# Side-chain swaps in a nanobody against a ubiquitin-like domain

The starting design is a nanobody that lies against the strands of its target, a ubiquitin-like domain-containing protein from Nepetoideae.

Target: MEGRATTSGKSRLDQPLQHKTVVAIKSQDGDTAYYRVEREKKIGVLLSIYCKGRNIKKSDVTFIHDGVRIQPTKTFIQLGIKDGDEIDAMVHQNGGGYLC

Starting nanobody: QVQLVESGGGLVQAGGSLRLSCAVSGRTLSDFTMGWFRQAPGKEREFVAGIGRSVRDTYVADSAKGRFTISRDNAKNSVYLQMDSLKPEDTALYYCAADRSKNLLSLIRGRGYFYWGQGTQVTVSS

Predicted complex (target, then binder):
């Protein structure tokens, strides 16, 4: 309780580590989902959880980190995704493929 | 000068409900991501729930998922924590926190400079 500003100030918080990595997936409409992840796991599991939670087909979404399309078979370590990083989710309106 | 004032705590029997409120003054609530933390006797402070600048941008800690709901009302400059199916282990001092970040990452990670309220006590009896 000490050091906590009541209503007129700020104080620093450094909570004990409960998980090594928290990441965000941000949709193009600004909606954001947050996940605690194990960095040695393949990212495809997280992407599946995201899609299920939003009732979206995986084929209708492209996931991007640091300007690069995510390969679902890679781990967070292999992708260089760190604690506090954001992943962009780009939901397609037109579906895949070209008809031309 | 930013002020956060919590209210709505109290004594409740297990299985009961409470609604906590956090009134923000001095700045518009839309400038902040908001969160609730709690500290039980003999335990470390822990993150409970957070809400981003969008009402759909929410995160609830595993210990409270399905039981607690966070919401915000920008017109009333207030954030709420609806606590249902309360358990004795939910007994704690509950704090509202405000962060100027654009998302919840700092609050969820528990790392940052936050504005804090004084807290409101929640006691859940068996």
């Amino acid at each position: 309780m000490e050091g906590r500003a009541t209503t007129s100030g700020k104080s620093r918080l450094d909570q004990p580590l409960q998980h090594k990595t928290v990441v965000a997936i941000k949709s193009q409409d600004g909606d954001t989902a947050y996940y605690r992840v194990e960095r040695e796991k393949k990212i495809g599991v997280l992407l599946s959880i995201y899609c299920k939670g939003r009732n979206i087909k995986k084929s209708d979404v492209t996931f991007i980190h640091d300007g690069v399309r995510i390969q679902p078979t890679k781990t967070f370590i292999q992708l260089g995704i760190k604690d506090g990083d954001e992943i962009d989710a780009m939901v397609h309106q037109n579906g895949g493929g070209y008809l031309c | 000068q930013v002020q956060l004032v919590e209210s709505g705590g109290g004594l409740v029997q297990a299985g009961g409900s409470l609604r906590l409120s956090c009134a923000v003054s001095g700045r518009t609530l839309s400038d902040f991501t908001m969160g609730w933390f709690r500290q039980a006797p003999g335990k470390e402070r822990e993150f409970v729930a957070g809400i981003g600048r969008s009402v759909r941008d929410t995160y609830v800690a595993d210990s409270a998922k399905g039981r607690f709901t966070i919401s915000r009302d920008n017109a009333k400059n207030s954030v709420y924590l609806q606590m249902d199916s309360l358990k004795p282990e939910d007994t704690a001092l509950y704090y509202c926190a405000a962060d100027r970040s654009k998302n919840l990452l700092s609050l969820i990670r528990g790392r940052g400079y936050f504005y804090w309220g004084q807290g409101t006590q929640v006691t859940v009896s068996s």

The binder's CDR3 loop pairs its backbone with target Ser11, Leu13 and Gln15 and covers a patch around target Val22 and Tyr34. CDR2 also reaches that tyrosine, while framework residues rest on target Leu13. Numbering is sequential along each chain, not by an antibody scheme.

All structures and outcomes here are computed, not measured. Each mutant is compared with the parent sequence, the best design so far, and every swap is in the binder.

## 1. Val55 to Glu, Asp57 to Ser

Q: In CDR2, Val55 has no lasting target contact, while Asp57 hydrogen-bonds to target Tyr34. Could you tell me whether these swaps improve predicted affinity?

A: No, predicted affinity drops, and no reliable pose emerges. Serine may be too short to keep the bond, though either swap could be responsible.

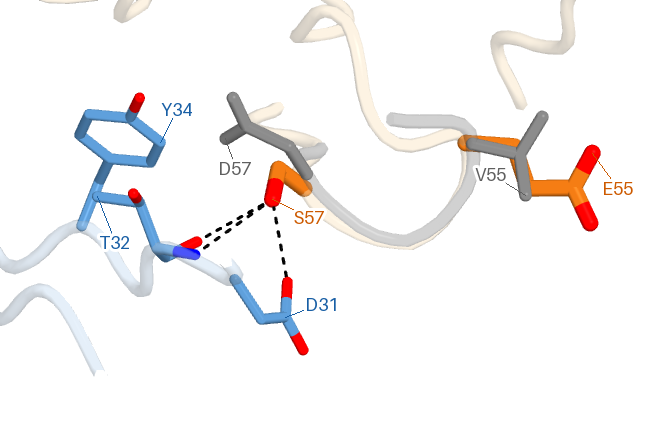
Asp57 to Ser and Val55 to Glu near target Asp31, Thr32 and Tyr34, with old side chains gray, new ones orange and target residues blue. These views use one predicted model apiece and draw its polar contacts as dashes; the text counts only contacts that most of the models share.

## 2. Tyr113 to Asp

Q: Tyr113 in CDR3 lies against target Lys10, Ser11 and Arg12. Judge the aspartate mutant: does modelled binding drop?

A: No, modelled binding climbs sharply, and this becomes the parent sequence. Asp113 forms a salt bridge with target Arg12, suggesting that this basic stretch prefers a negative charge to an aromatic ring here.

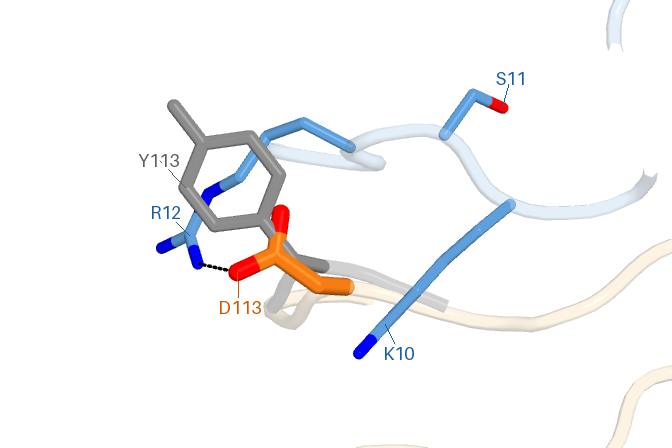
Tyr113 to Asp beside target Lys10, Ser11 and Arg12.

## 3. Arg56 to Ser, Tyr59 to Asn

Q: In CDR2, Arg56 pairs with target Asp31, and Tyr59 touches target Tyr34 and hydrogen-bonds to target Arg36. Does predicted binding get worse or better with these swaps?

A: Much worse, the prediction says, and the pose is uncertain. The shorter side chains probably cannot reach those partners.

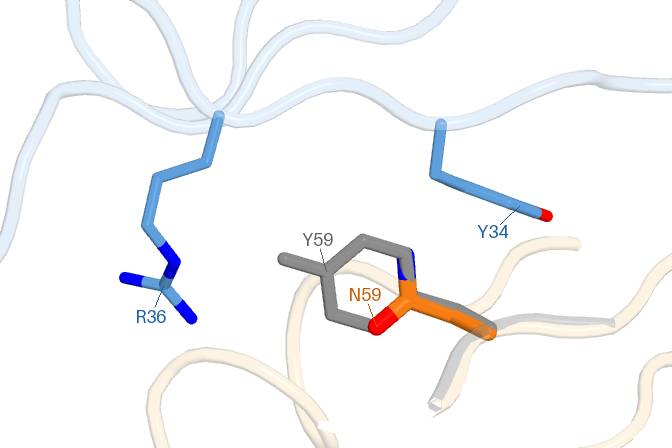
Tyr59 to Asn, laid onto the parent's pose, near target Tyr34 and Arg36.

## 4. Phe114 to Pro

Q: Phe114 in CDR3 shares a backbone hydrogen bond with target Ser11 and rests on target Leu13. Does proline reduce computed affinity?

A: Yes, computed affinity falls steeply, with no dependable pose. Losing the aromatic ring probably matters, and proline, lacking a backbone NH, also suits strand pairing poorly.

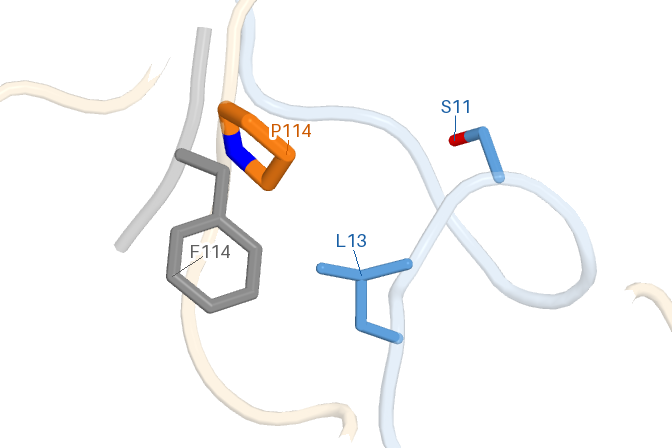
Phe114 to Pro beside target Ser11 and Leu13.

## 5. Leu105 to Phe, Tyr115 to Gly

Q: In CDR3, Leu105 sits among target Val22, Ala24, Tyr34 and Gly84, and Tyr115 covers target Gly9 and Lys10. Would you say these swaps improve predicted affinity?

A: No, predicted affinity drops greatly. Phe105 adds target Val23, but Gly115 loses its hold and the binder shifts, giving up framework contacts with target Leu13 and Gln15. The missing tyrosine is a plausible cause, though not isolated here.

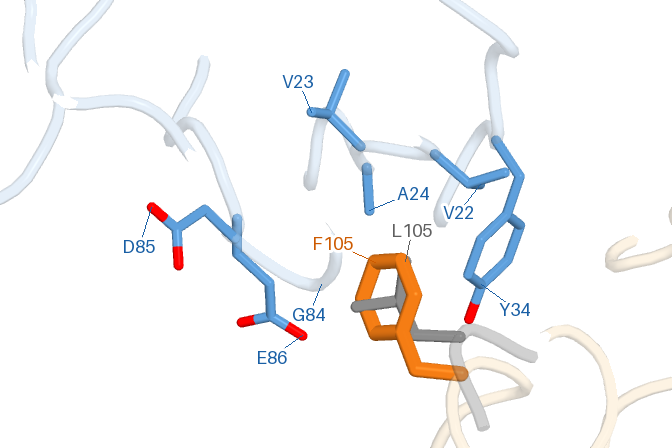
Leu105 to Phe among target Val22, Val23, Ala24, Tyr34 and Gly84.

## 6. Leu104 to Met

Q: Leu104 in CDR3 presses on target Tyr34 and makes a backbone hydrogen bond to it. Judge the methionine mutant: does modelled binding drop?

A: Yes, modelled binding drops heavily, and no clear placement is found. Both residues are hydrophobic, so leucine's branched shape may be what counts.

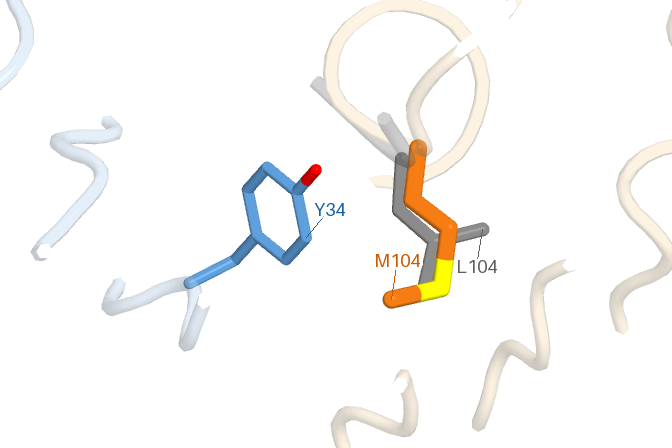
Leu104 to Met beside target Tyr34.

## 7. Asn103 to Lys, Tyr115 to Gln

Q: Asn103 in CDR3 touches target Tyr34 and hydrogen-bonds to target Glu86, while Tyr115 covers target Gly9 and Lys10. Is binding expected to get worse or better?

A: Far worse is the expectation, with the pose unresolved. Lysine could in principle pair with the glutamate, but it may fit badly, or losing the tyrosine may outweigh any gain.

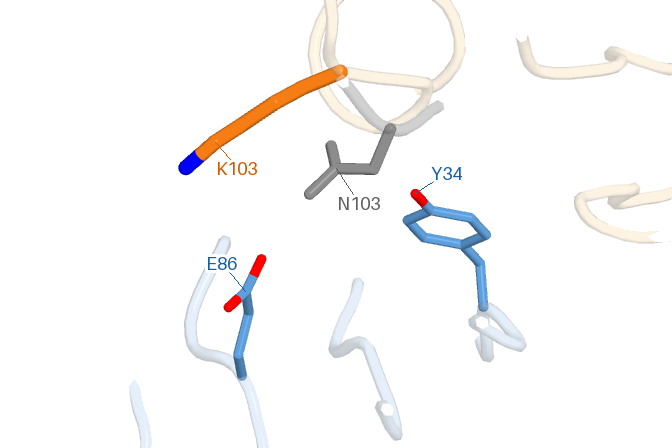
Asn103 to Lys near target Tyr34 and Glu86.

## 8. Arg100 to Glu, Leu105 to Phe

Q: Arg100 in CDR3 has no regular target partner, and Leu105 occupies the patch around target Val22 and Tyr34. Do these swaps reduce predicted affinity?

A: No, predicted affinity increases, and both join the parent sequence. Glu100 forms a salt bridge with target Lys10 and Phe105 reaches target Val23, although binder Tyr59 and Asn103 lose hydrogen bonds. Charge matching and fuller hydrophobic packing may both contribute.

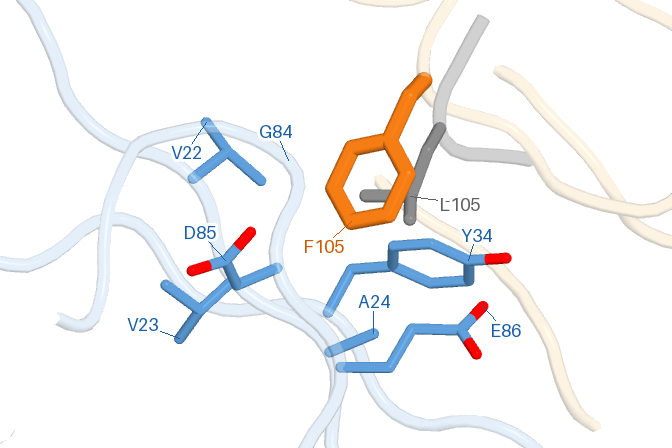
Leu105 to Phe among target Val22, Val23, Ala24, Tyr34 and Gly84.

## 9. Tyr115 to Leu

Q: Tyr115 lies over target Gly9 and Lys10. Could you tell me whether leucine improves computed affinity?

A: No, computed affinity drops sharply. Leu115 finds no stable contact and the binder moves, loosening its hold on target Lys10, Leu13 and Gln15. Hydrophobicity alone apparently cannot replace the flat ring.

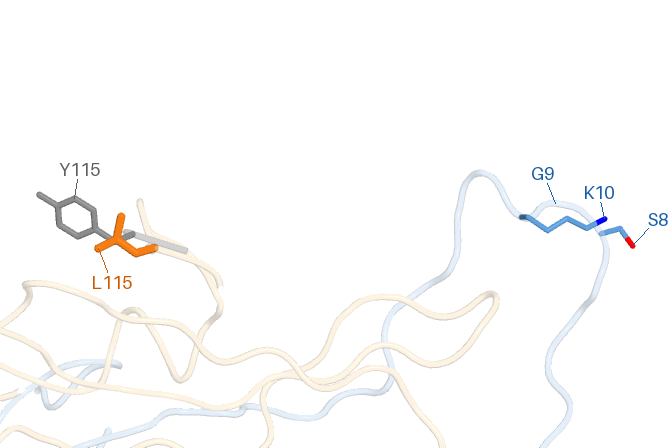
Tyr115 to Leu near target Ser8, Gly9 and Lys10.

## 10. Ser54 to His, Gly112 to Arg

Q: Ser54 in CDR2 hydrogen-bonds to target Asp31, and Gly112 in CDR3 pairs backbones with target Leu13. Judge this mutant: does modelled binding drop?

A: Yes, modelled binding drops a long way, leaving no trustworthy pose. Arginine may crowd the paired backbones, but histidine could share the blame.

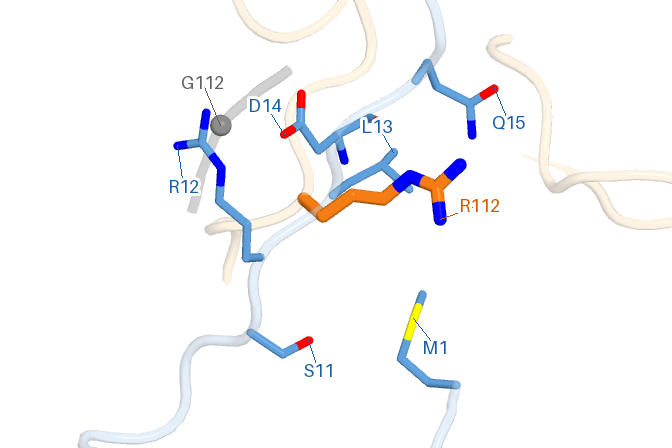
Gly112 to Arg, laid onto the parent's pose, near target Ser11 through Gln15.

## 11. Phe105 to Ala, Arg109 to Val

Q: Phe105 fills the patch around target Val22, and Arg109 in CDR3 forms a salt bridge with target Asp83. Does predicted binding get worse or better with these swaps?

A: Worse, by prediction. Ala105 touches only target Val22, while Val109 meets target Val22 and Asp83 without the bridge. An underfilled patch is a likely explanation, though the swaps are not separated.

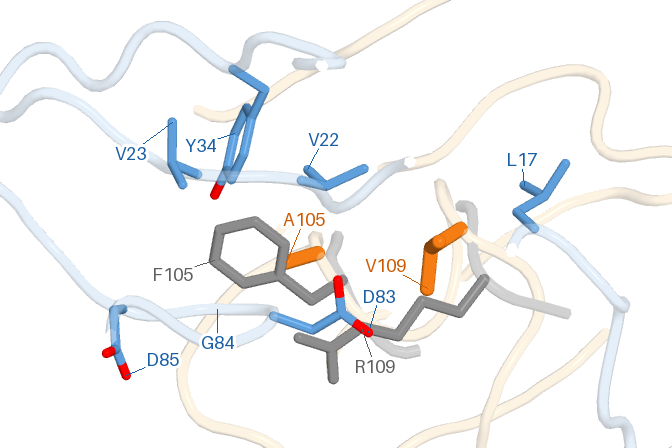
Phe105 to Ala and Arg109 to Val near target Val22, Tyr34 and Asp83.

## 12. Tyr115 to Ser

Q: Tyr115 still rests on target Gly9 and Lys10. Does serine reduce expected affinity?

A: Yes, expected affinity decreases greatly. Ser115 makes no lasting contact, and the binder shifts with the same losses as for leucine. A hydroxyl is not enough either, suggesting that the ring steadies the whole pose.

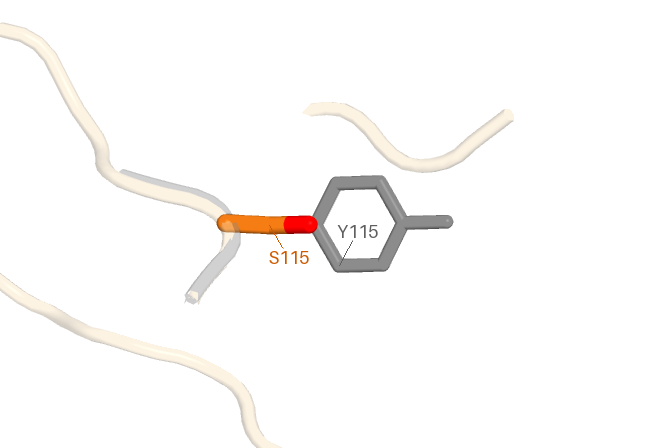
Tyr115 to Ser, with the old binder laid onto the new pose and no target residue close enough to draw.

## 13. Asp57 to Arg, Gly110 to Tyr

Q: Asp57 now hydrogen-bonds to the backbone of target Thr32, close to the like charge of target Asp31. Gly110 in CDR3 pairs backbones with target Gln15. Would you say these swaps improve predicted affinity?

A: No, predicted affinity drops steeply, and the placement is unclear. Arginine might relieve the repulsion, but a bulky tyrosine may disrupt the backbone pairing. Neither effect is isolated.

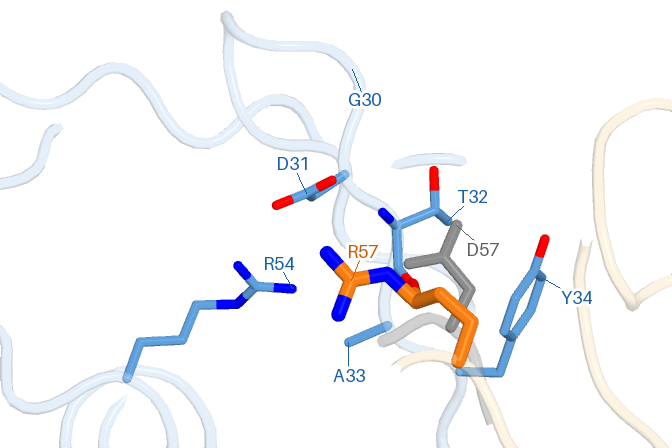
Asp57 to Arg near target Asp31, Thr32 and Tyr34.

## 14. Ser54 to Arg, Arg109 to Leu

Q: Ser54 hydrogen-bonds to target Asp31, and Arg109 pairs with target Asp83. Judge this mutant: does modelled binding drop?

A: No, modelled binding climbs, and both swaps enter the parent sequence. Binder Arg54 forms a salt bridge with target Asp31 and bonds to the backbone of target Asp29. Leu109 lies against target Val22 and Asp83. The new charge pair, the added packing or both probably outweigh the lost bridge.

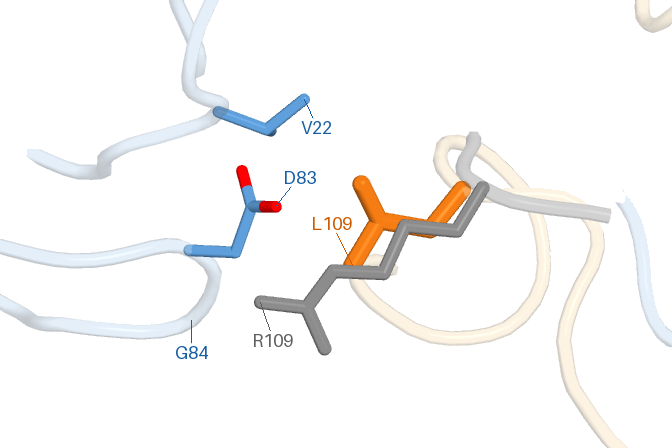
Arg109 to Leu near target Val22, Asp83 and Gly84.

## 15. Phe114 to Val

Q: Phe114 pairs backbones with target Ser11 and leans on target Leu13. Does computed binding get worse or better with valine?

A: Much worse, as computed, with no settled pose. Valine keeps its backbone NH and suits strands, so the loss it shares with proline, the large ring, probably explains both results.

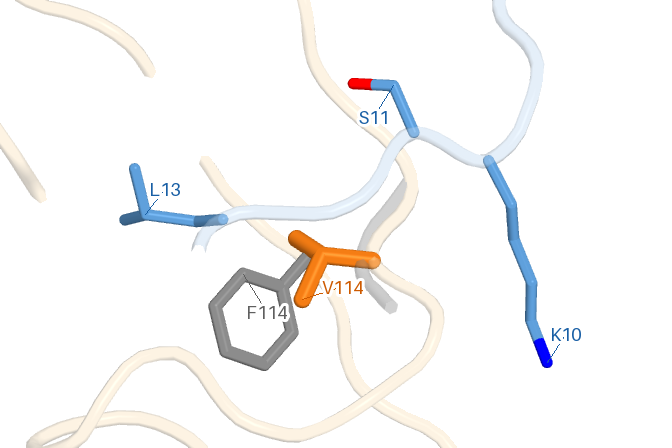
Phe114 to Val, laid onto the parent's pose, near target Lys10, Ser11 and Leu13.

## 16. Tyr59 to Ile, Phe105 to Leu

Q: Tyr59 touches target Tyr34, as does Phe105 within its wider patch. Do these swaps reduce predicted affinity?

A: Yes, predicted affinity decreases sharply, and no convincing pose remains. Earlier designs dock with Leu105, which casts suspicion on Ile59, though removing both rings may compound the loss.

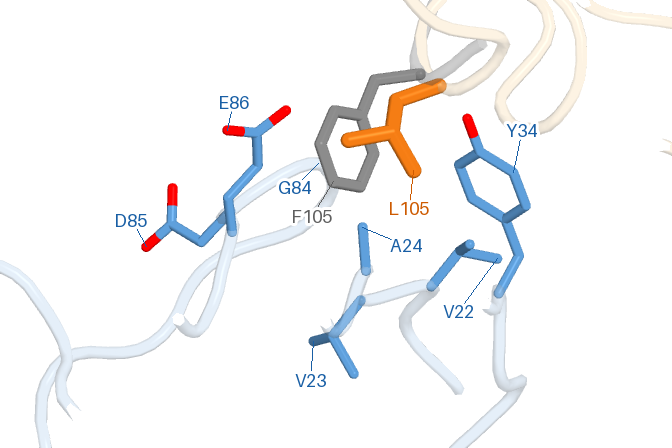
Phe105 to Leu among target Val22, Ala24, Tyr34 and Glu86.

## 17. Gly110 to Leu, Arg111 to Asn

Q: In CDR3, Gly110 bonds to the backbone of target Asp14 and Gln15, while Arg111 forms a salt bridge with that aspartate and touches target Leu17. Could you tell me whether these swaps improve modelled affinity?

A: No, modelled affinity drops greatly, without a reliable pose. Asparagine cannot supply the charge, and leucine may obstruct the close approach that glycine allows.

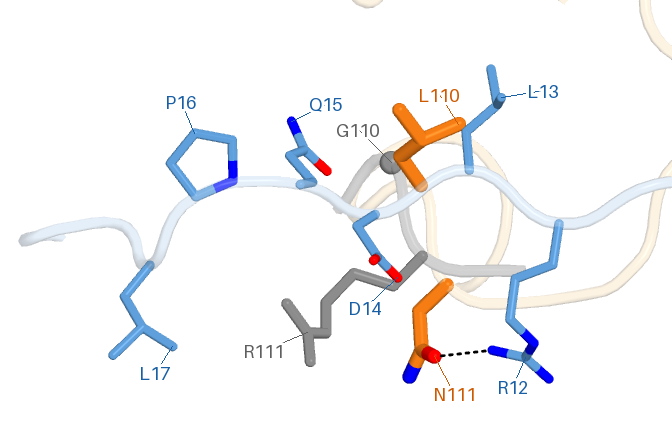
Arg111 to Asn and Gly110 to Leu near target Asp14, Gln15 and Leu17.

## What the predictions favor

The best design is mutant 14, predicted to bind far better than the start. It carries Ser54 to Arg, Arg100 to Glu, Leu105 to Phe, Arg109 to Leu and Tyr113 to Asp.

Final nanobody: QVQLVESGGGLVQAGGSLRLSCAVSGRTLSDFTMGWFRQAPGKEREFVAGIGRRVRDTYVADSAKGRFTISRDNAKNSVYLQMDSLKPEDTALYYCAADESKNLFSLILGRGDFYWGQGTQVTVSS

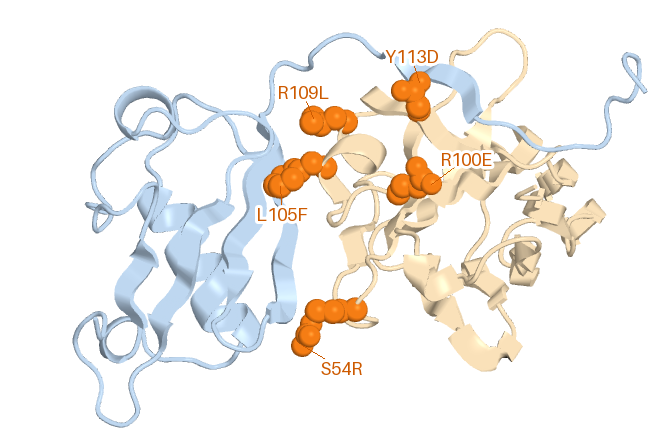
The final complex, with the target pale blue, the binder pale orange and the changed side chains as orange spheres.

The predictions favor locally matched charges: binder Asp113 and Glu100 facing target Arg12 and Lys10, and binder Arg54 and Arg111 facing target Asp31 and Asp14. Around target Val22 and Tyr34, they favor large hydrophobic or aromatic side chains, supplied by binder Tyr59, Leu104, Phe105, Ile108 and Leu109. Of the retained swaps, only Asp113 shows its benefit alone.

Along target residues 9 to 15, the models favor close backbone pairing, with glycines at binder positions 110 and 112 and rings at 114 and 115. Single swaps argue against removing either ring or trading Leu104 even for methionine. Paired swaps suggest, less firmly, avoiding bulk at those glycines and smaller side chains at binder positions 59 and 105.